# Reading swaps in an antibody against a Coprococcus HPr protein

The target is an HPr family phosphocarrier protein from Coprococcus, whose residues carry no prefix here: MVERKVKVAIPCGIHIRPAGIISHTANGFKADSRIIFGYHVINTASILNLVASGIHCGDIVSVECEGPDEQAALDGITSVLEDSTIQQ

The starting antibody Fv has heavy (H:) and light (L:) chains, each numbered sequentially: VH: QVQLVQSGAEVKKPGSSVKVSCKASGGDFDYWFINWVRQAPGQGLEYLGYIYAQDVSARYNQKFKGRVTITADKSTSTAYMELSSLRSEDTAVYYCARGIMWERNDNDEAYWGQGTMVTVSS VL: DVVMTQSPLSLPVTLGQPASISCRSSQSLYFGDVSDYLYWFQQRPGQSPRRLIYSTSNRDSGVPDRFSGSGSGTDFTLKISRVEAEDVGVYYCMQSFLKPVTFGQGTKLEIK

Every structure and effect here is computed, so a prediction rather than a laboratory measurement decides each outcome.

## Trial 1: H:p.Met101Leu

Would H:p.Met101Leu disrupt binding to the target? No, predicted binding looks undisturbed.

H:Met101, in CDR-H3, rests against target Tyr39 and hydrogen-bonds to it through the backbone. Leucine does both as well. It is hydrophobic and similar in size, which probably makes it an adequate substitute. With nothing gained, the starting design remains the baseline, the best design so far and the one on which the next swap is made.

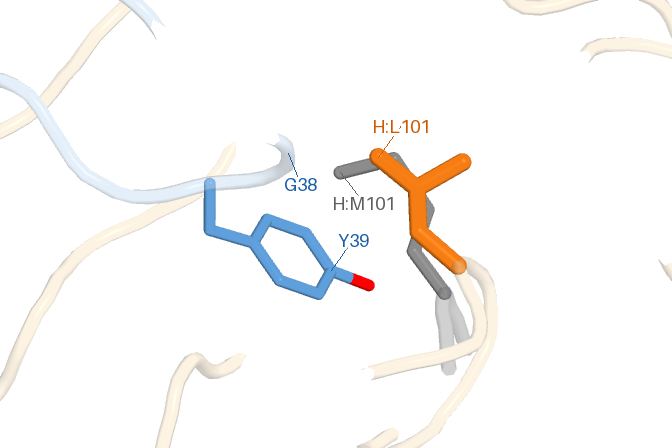
H:p.Met101Leu beside target Gly38 and Tyr39, with the old side chain in gray, the new one in orange and target residues in blue. The close-ups each come from a single predicted structure, whose polar contacts are dashed; the discussion ignores those that don't recur across predictions.

## Trial 2: H:p.Ile100Arg/L:p.Phe31Leu

Relative to the baseline, would H:p.Ile100Arg/L:p.Phe31Leu be expected to raise or lower binding? Lower it, most likely, and by a wide margin.

In the baseline, the backbone of H:Ile100 in CDR-H3 hydrogen-bonds to target Tyr39, while L:Phe31 in CDR-L1 lies across target strand residues Lys5, Val6, Lys7 and Ile60. The variant cannot be placed reliably on the target. Arginine may bring an awkward charge near Tyr39, and leucine may cover the strands less well than a ring, but their effects cannot be separated.

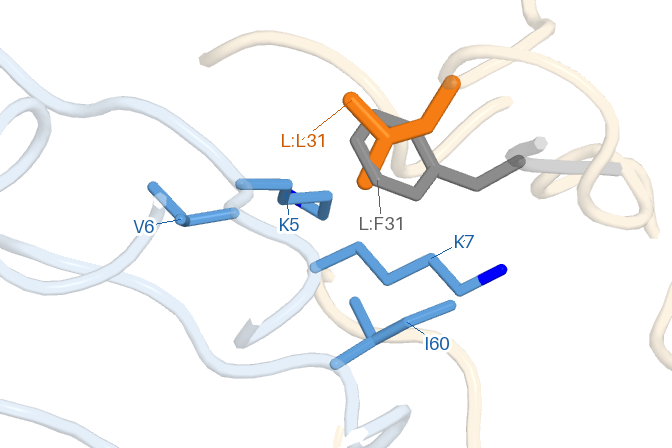
L:p.Phe31Leu with target Lys5, Val6, Lys7 and Ile60.

## Trial 3: L:p.Phe31Thr/L:p.Val34Thr

Does L:p.Phe31Thr/L:p.Val34Thr weaken the interaction? Yes, it greatly weakens the modelled interaction.

Both residues sit in CDR-L1, where L:Phe31 covers the strand patch and L:Val34 just grazes target Ile60. No dependable complex emerges with the threonines. Small, polar side chains plausibly make poor partners for valine, isoleucine and the hydrocarbon stems of lysines. L:Phe31 is replaced in both this trial and the previous one, which suggests that it matters without isolating it.

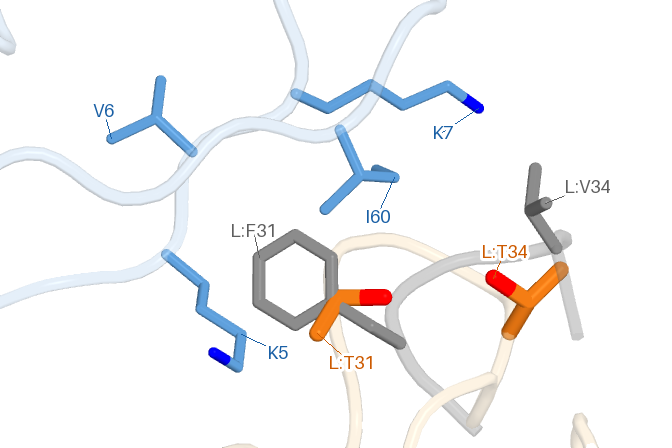
L:p.Phe31Thr/L:p.Val34Thr beside target Lys5, Val6, Lys7 and Ile60.

## Trial 4: L:p.Val101Trp

With L:p.Val101Trp, would the binder hold the target more firmly? Yes, the predicted hold is firmer.

L:Val101, in CDR-L3, makes no lasting contact with the target, whereas the much larger tryptophan reaches Tyr39. H:Met101 also settles against target Gly38, although L:Lys99 loses its salt bridges to target Glu3 and Glu64. Enclosing the tyrosine more fully seems to be worth more than those charge pairs. The swap joins the baseline.

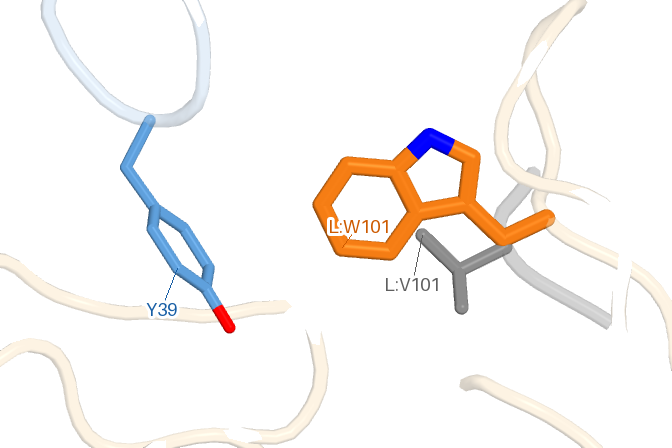
L:p.Val101Trp next to target Tyr39.

## Trial 5: H:p.Gly99Leu

How would you characterise the effect of H:p.Gly99Leu? Unfavourable: predicted binding suffers.

H:Gly99, in CDR-H3, only brushes target Tyr39. Leucine finds no stable contact of its own, and the binder shifts. H:Asn35 lets go of Tyr39, and H:Phe33 trades target His40 for Val41. New contacts from H:Tyr31 to Tyr39 and from H:Tyr50 to Glu64 do not compensate. The original arrangement probably has no room for leucine here, and glycine stays.

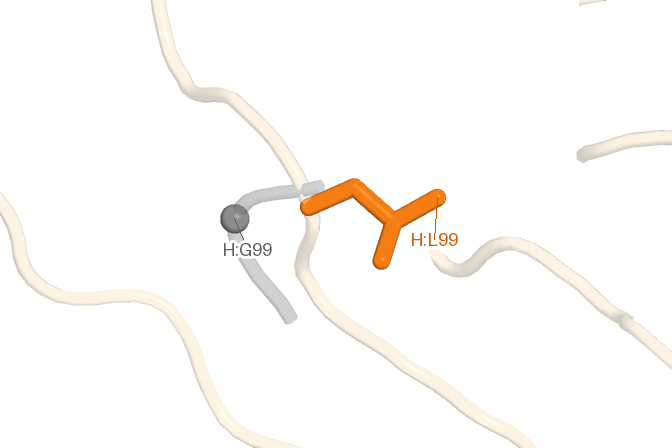
H:p.Gly99Leu with the old binder laid onto the new pose and no target residue close enough to be drawn.

## Trial 6: H:p.Met101Ile

Would H:p.Met101Ile disrupt binding to the target? No, it is predicted to enhance binding.

Like the methionine it replaces, isoleucine touches target Gly38 and Tyr39 and keeps the backbone hydrogen bond to Tyr39, so the contacts do not explain the gain. Unlike methionine or leucine, it branches right beside the backbone, which might help hold CDR-H3 in a suitable shape. The baseline now carries H:Ile101 along with L:Trp101.

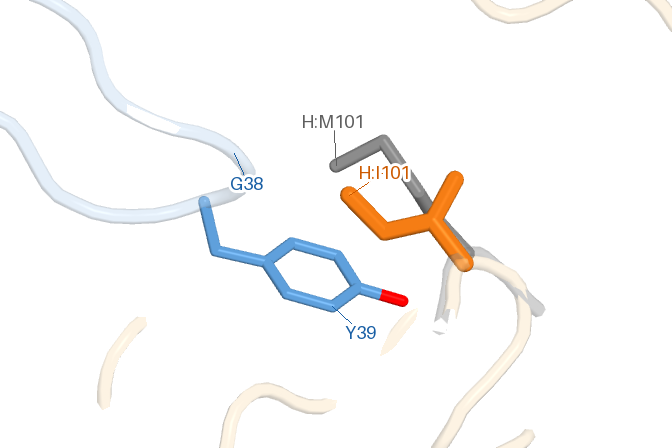
H:p.Met101Ile with target Gly38 and Tyr39.

## Trial 7: H:p.Tyr50Asp/H:p.Ile101Val

Should H:p.Tyr50Asp/H:p.Ile101Val raise or lower binding relative to the baseline? It is expected to lower it sharply.

H:Tyr50, in CDR-H2, leans on target Tyr39 and hydrogen-bonds to its backbone, while H:Ile101 meets Gly38 and Tyr39. The variant has no trustworthy placement. Aspartate replaces a long aromatic side chain with a short, charged one, and valine removes a carbon from isoleucine. The first is the more drastic chemistry, but either could contribute to the loss.

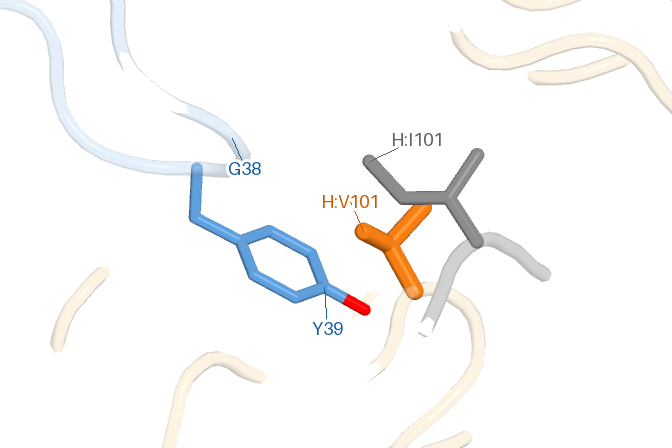
H:p.Ile101Val beside target Gly38 and Tyr39.

## Trial 8: L:p.Trp101Thr

Does L:p.Trp101Thr weaken the interaction between binder and target? Yes, the computed interaction is far weaker.

Threonine loses the contact that tryptophan makes with target Tyr39, and H:Ile101 comes away from Gly38. Elsewhere, L:Asp33 and L:Lys99 form salt bridges with target Lys7 and Glu3 respectively, and L:Tyr37 meets Ile60. As in trial 4, hydrophobic bulk beside Tyr39 appears to outweigh charge pairs elsewhere. Tryptophan is retained.

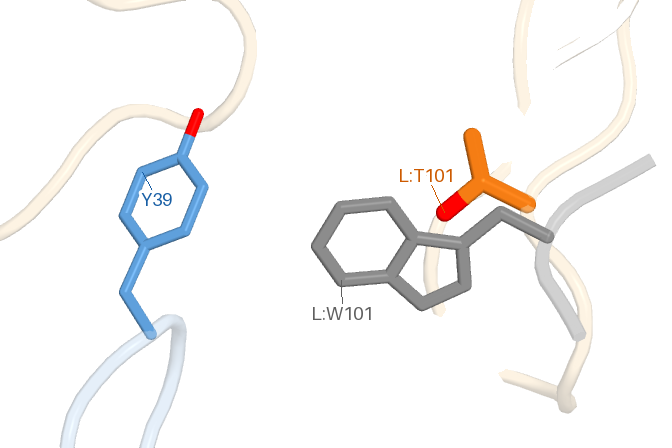
L:p.Trp101Thr next to target Tyr39.

## Trial 9: H:p.Ile100Glu/H:p.Glu103Gly

Given H:p.Ile100Glu/H:p.Glu103Gly, would the binder grip the target more firmly? No, much less firmly, according to the prediction.

Both positions belong to CDR-H3. H:Ile100 bonds to target Tyr39 through its main chain, while H:Glu103 lies against Tyr39 and hydrogen-bonds to that residue's backbone and to His40. The variant's position on the target is uncertain. Glycine removes the glutamate side chain and may loosen the loop, and a new charge at H:100 could carry its own cost.

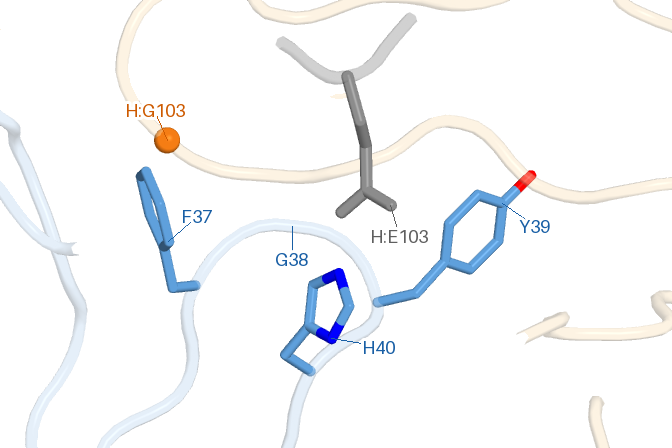
H:p.Glu103Gly with target Phe37, Gly38, Tyr39 and His40, the variant laid onto the baseline's pose.

## Trial 10: H:p.Asn35Tyr

What effect does H:p.Asn35Tyr have on binding? A strongly unfavourable one: modelled binding suffers badly.

H:Asn35, in CDR-H1, both touches and hydrogen-bonds to target Tyr39. With tyrosine in its place, no convincing bound arrangement appears. Tyrosine can form hydrogen bonds too, but its hydroxyl sits much farther from the backbone, and its ring probably crowds the space that Tyr39 occupies. Whether aromatic bulk helps seems to depend on where it is added.

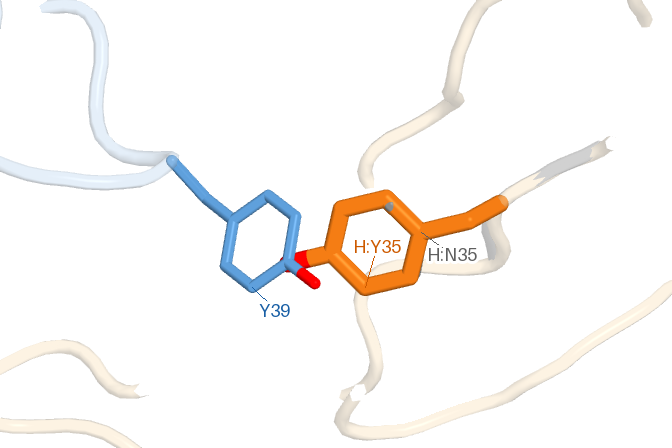
H:p.Asn35Tyr beside target Tyr39, the variant laid onto the baseline's pose.

## Trial 11: H:p.Ile101Phe/H:p.Glu103Pro

Would H:p.Ile101Phe/H:p.Glu103Pro disrupt binding? Yes, predicted binding is severely disrupted.

Between them, the two original CDR-H3 residues engage target Gly38, Tyr39 and His40. The new complex is too uncertain for its contacts to be read. Phenylalanine needs more room than isoleucine, while proline removes the carboxylate and restricts the backbone. Either might distort the loop's fit, and this pair alone cannot tell us which does.

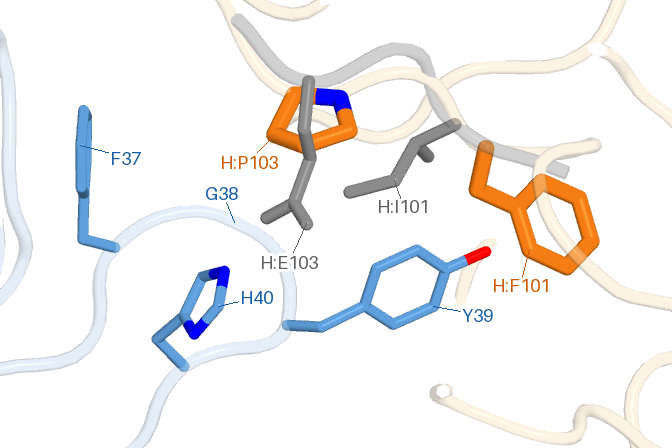
H:p.Ile101Phe/H:p.Glu103Pro with target Phe37, Gly38, Tyr39 and His40, the variant overlaid on the baseline's pose.

## Trial 12: H:p.Ile100Pro

Compared with the baseline, would you expect H:p.Ile100Pro to raise or lower binding? Lower it, most likely, with a large predicted drop.

The hydrogen bond from H:Ile100 to target Tyr39 uses the backbone, the very part that proline alters by removing the amide hydrogen and limiting rotation. Proline makes no persistent contact, and the binder moves. H:Asn35 loses Tyr39, H:Phe33 slips from target His40 to Val41, and H:Tyr50 bonds to target Arg34 and Glu64. The resemblance to trial 5 suggests that this stretch of CDR-H3 sets how the antibody sits.

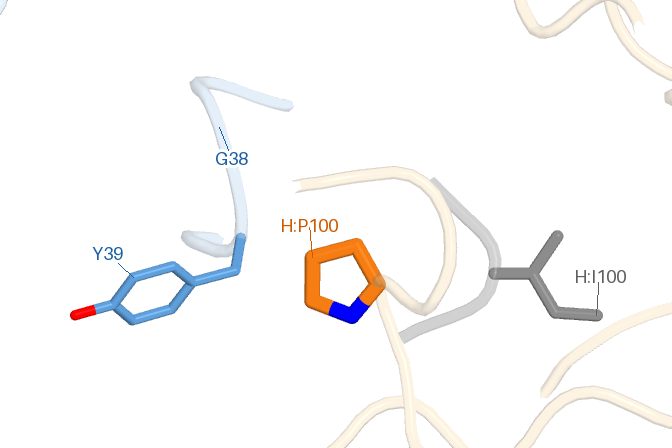
H:p.Ile100Pro near target Gly38 and Tyr39, the old binder laid onto the new pose.

## Trial 13: H:p.Arg104Leu

Does H:p.Arg104Leu weaken the interaction? Yes, it is predicted to weaken it greatly.

H:Arg104 reaches from CDR-H3 to form a salt bridge with target Asp59. It also lies against His56 and hydrogen-bonds to the backbone of Gly54 in the adjoining target loop. Shorter and uncharged, leucine keeps none of these contacts, and a new backbone hydrogen bond from L:Gly32 to target Lys7 does not offset them. This patch appears to need arginine's reach and charged, hydrogen-bonding tip.

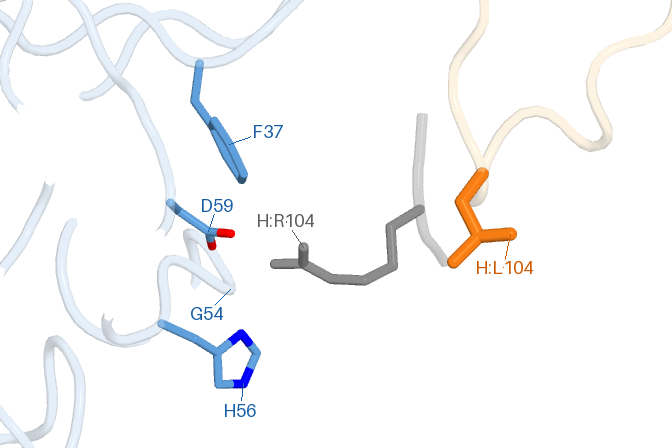
H:p.Arg104Leu with target Phe37, Gly54, His56 and Asp59.

## Trial 14: H:p.Ile101Leu/H:p.Arg104Phe

Would a binder carrying H:p.Ile101Leu/H:p.Arg104Phe hold on more firmly? No, its expected hold is far looser.

The variant yields no reliable binding geometry. Phenylalanine could in principle lie against target His56, but it cannot reproduce arginine's bonds to Asp59 and Gly54. Leucine may also surrender isoleucine's advantage beside Gly38 and Tyr39. Trial 13 suggests that losing the arginine could be enough, though neither of these swaps is tested alone on this baseline.

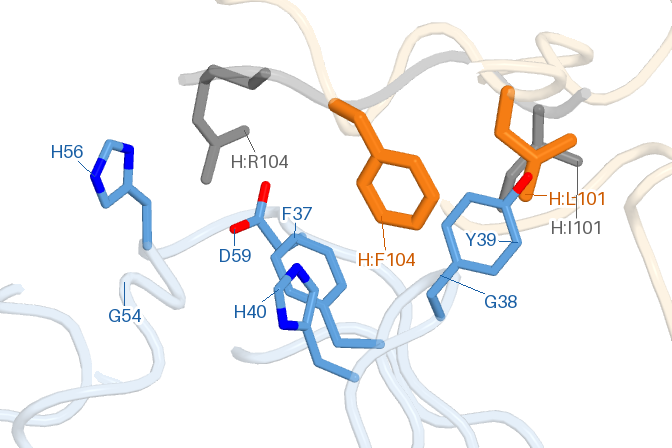
H:p.Ile101Leu/H:p.Arg104Phe laid onto the baseline's pose, with target residues including Tyr39, Gly54, His56 and Asp59.

## Trial 15: H:p.Arg59Lys

How would you describe the effect of H:p.Arg59Lys on binding? Unfavourable: computed binding declines.

H:Arg59, in CDR-H2, touches target Val41 and forms a salt bridge with Glu64, despite lying near the positive charge of target Arg34. Lysine keeps only the Val41 contact. It avoids the close approach to Arg34, but its shorter side chain presumably reaches Glu64 less easily. Keeping a charge does not guarantee keeping its salt bridge, and arginine stays.

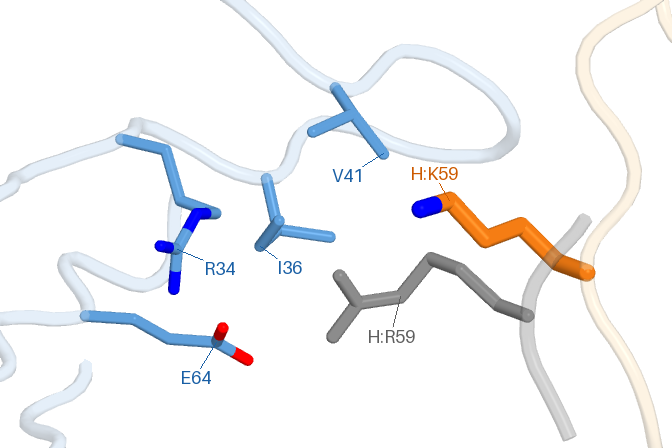
H:p.Arg59Lys among target Arg34, Ile36, Val41 and Glu64.

## Trial 16: H:p.Val56Gly/L:p.Ser35Asn

Would H:p.Val56Gly/L:p.Ser35Asn disrupt binding to the target? No, it enhances predicted binding.

Neither H:56 in CDR-H2 nor L:35 in CDR-L1 makes sustained contact with the target, before or after. CDR-L1 does change its hold on target Lys7: L:Gly32 adds a backbone hydrogen bond, L:Asp33 regains the salt bridge present in the starting design, and L:Phe31 stops touching that lysine. An indirect effect on loop shape is plausible, but neither swap can take the credit alone. Both enter the baseline.

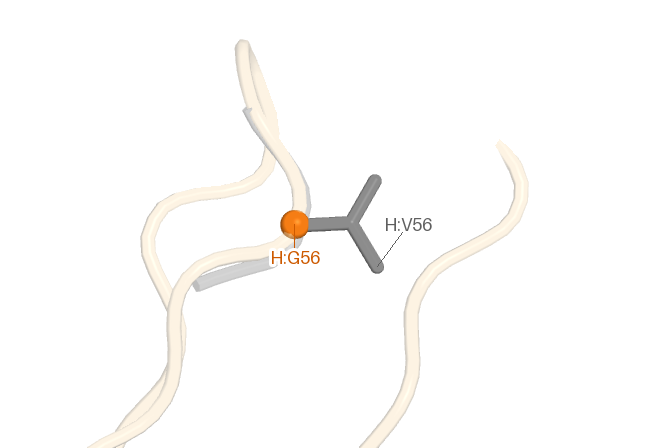
H:p.Val56Gly, with no target residue near enough to be drawn.

## Trial 17: L:p.Trp101Phe

Relative to the baseline, would L:p.Trp101Phe raise or lower binding? Neither; it is expected to leave binding about the same.

Tryptophan sits against target Tyr39, whereas phenylalanine only skims it. Since valine and threonine both fare worse than tryptophan, the useful feature may be an aromatic ring that fills this space and supports its neighbours, even with little direct contact. The baseline keeps tryptophan.

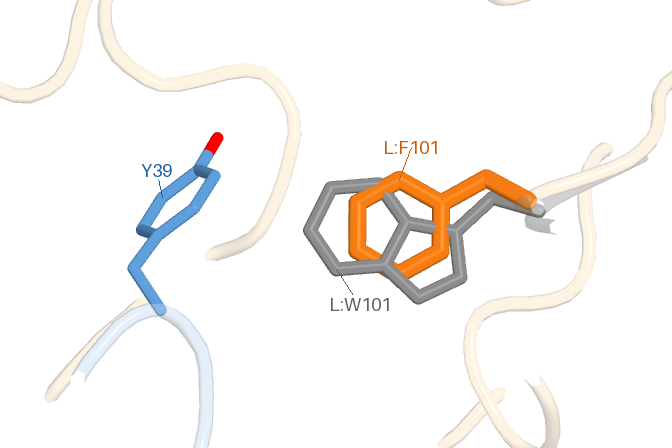
L:p.Trp101Phe next to target Tyr39.

## Trial 18: H:p.Ile101Phe

Does H:p.Ile101Phe on its own weaken the interaction? Yes, the modelled interaction is much weaker.

Phenylalanine retains isoleucine's contacts with target Gly38 and Tyr39, including the backbone hydrogen bond, so these leave the loss unexplained. A rigid ring may strain a site that accepts methionine, leucine and isoleucine. The swap is not kept, and it may also account for some of the loss in trial 11.

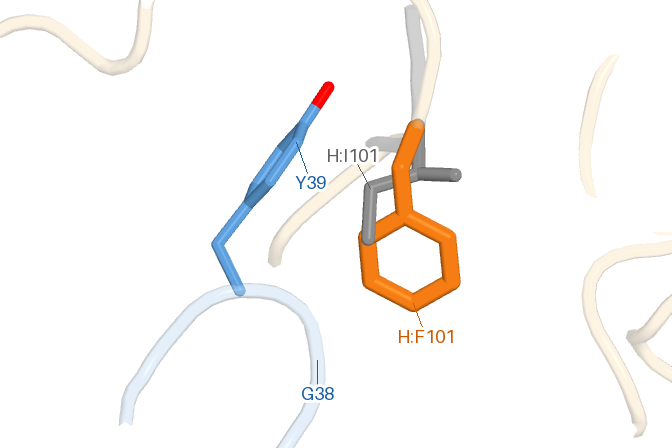
H:p.Ile101Phe beside target Gly38 and Tyr39.

## The resulting design and what the target asks of it

The best design is the baseline from trial 16, which carries H:p.Val56Gly/H:p.Met101Ile/L:p.Ser35Asn/L:p.Val101Trp. It is predicted to bind far better than the start, and its interface is modelled with confidence.

Its sequence is: VH: QVQLVQSGAEVKKPGSSVKVSCKASGGDFDYWFINWVRQAPGQGLEYLGYIYAQDGSARYNQKFKGRVTITADKSTSTAYMELSSLRSEDTAVYYCARGIIWERNDNDEAYWGQGTMVTVSS VL: DVVMTQSPLSLPVTLGQPASISCRSSQSLYFGDVNDYLYWFQQRPGQSPRRLIYSTSNRDSGVPDRFSGSGSGTDFTLKISRVEAEDVGVYYCMQSFLKPWTFGQGTKLEIK

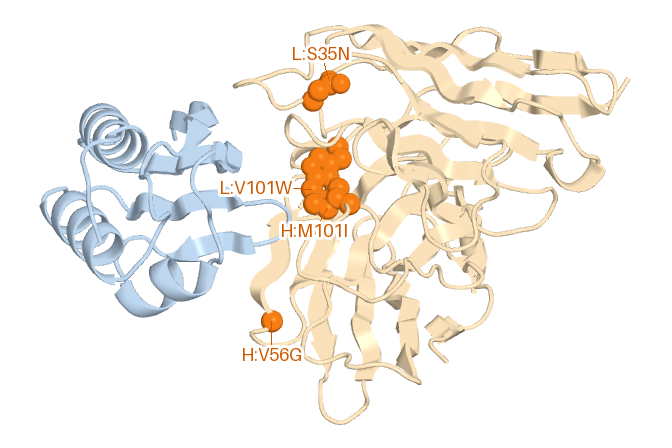
The whole final complex, with the target in pale blue, the binder in pale orange and side chains that differ from the start as orange spheres.

Above all, the predictions favour a close fit around target Tyr39. The rings of H:Phe33 and H:Tyr50 lie against it, and hydrogen bonds come from H:Asn35, H:Tyr50, H:Glu103 and the backbone at H:100 and H:101. Isoleucine is the best side chain tried at H:101, while L:101 does best with an aromatic one, either tryptophan or phenylalanine.

Around that centre, they favour arginine at H:104 for target Asp59, His56 and Gly54, and at H:59 for Glu64. On the light chain, the best design covers target Lys5, Val6 and Ile60 with the hydrophobic L:Phe31, helped by L:Val34 and L:Phe97, and meets Lys7 with L:Asp33 and the L:Gly32 backbone. H:Gly56 and L:Asn35 are supported only as a pair.

The predictions argue against extra bulk at H:35 or H:99, proline at H:100, phenylalanine at H:101, a small side chain at L:101, and giving up either arginine. Wherever a swap loosens the hold on Tyr39, contacts gained elsewhere fail to restore predicted binding.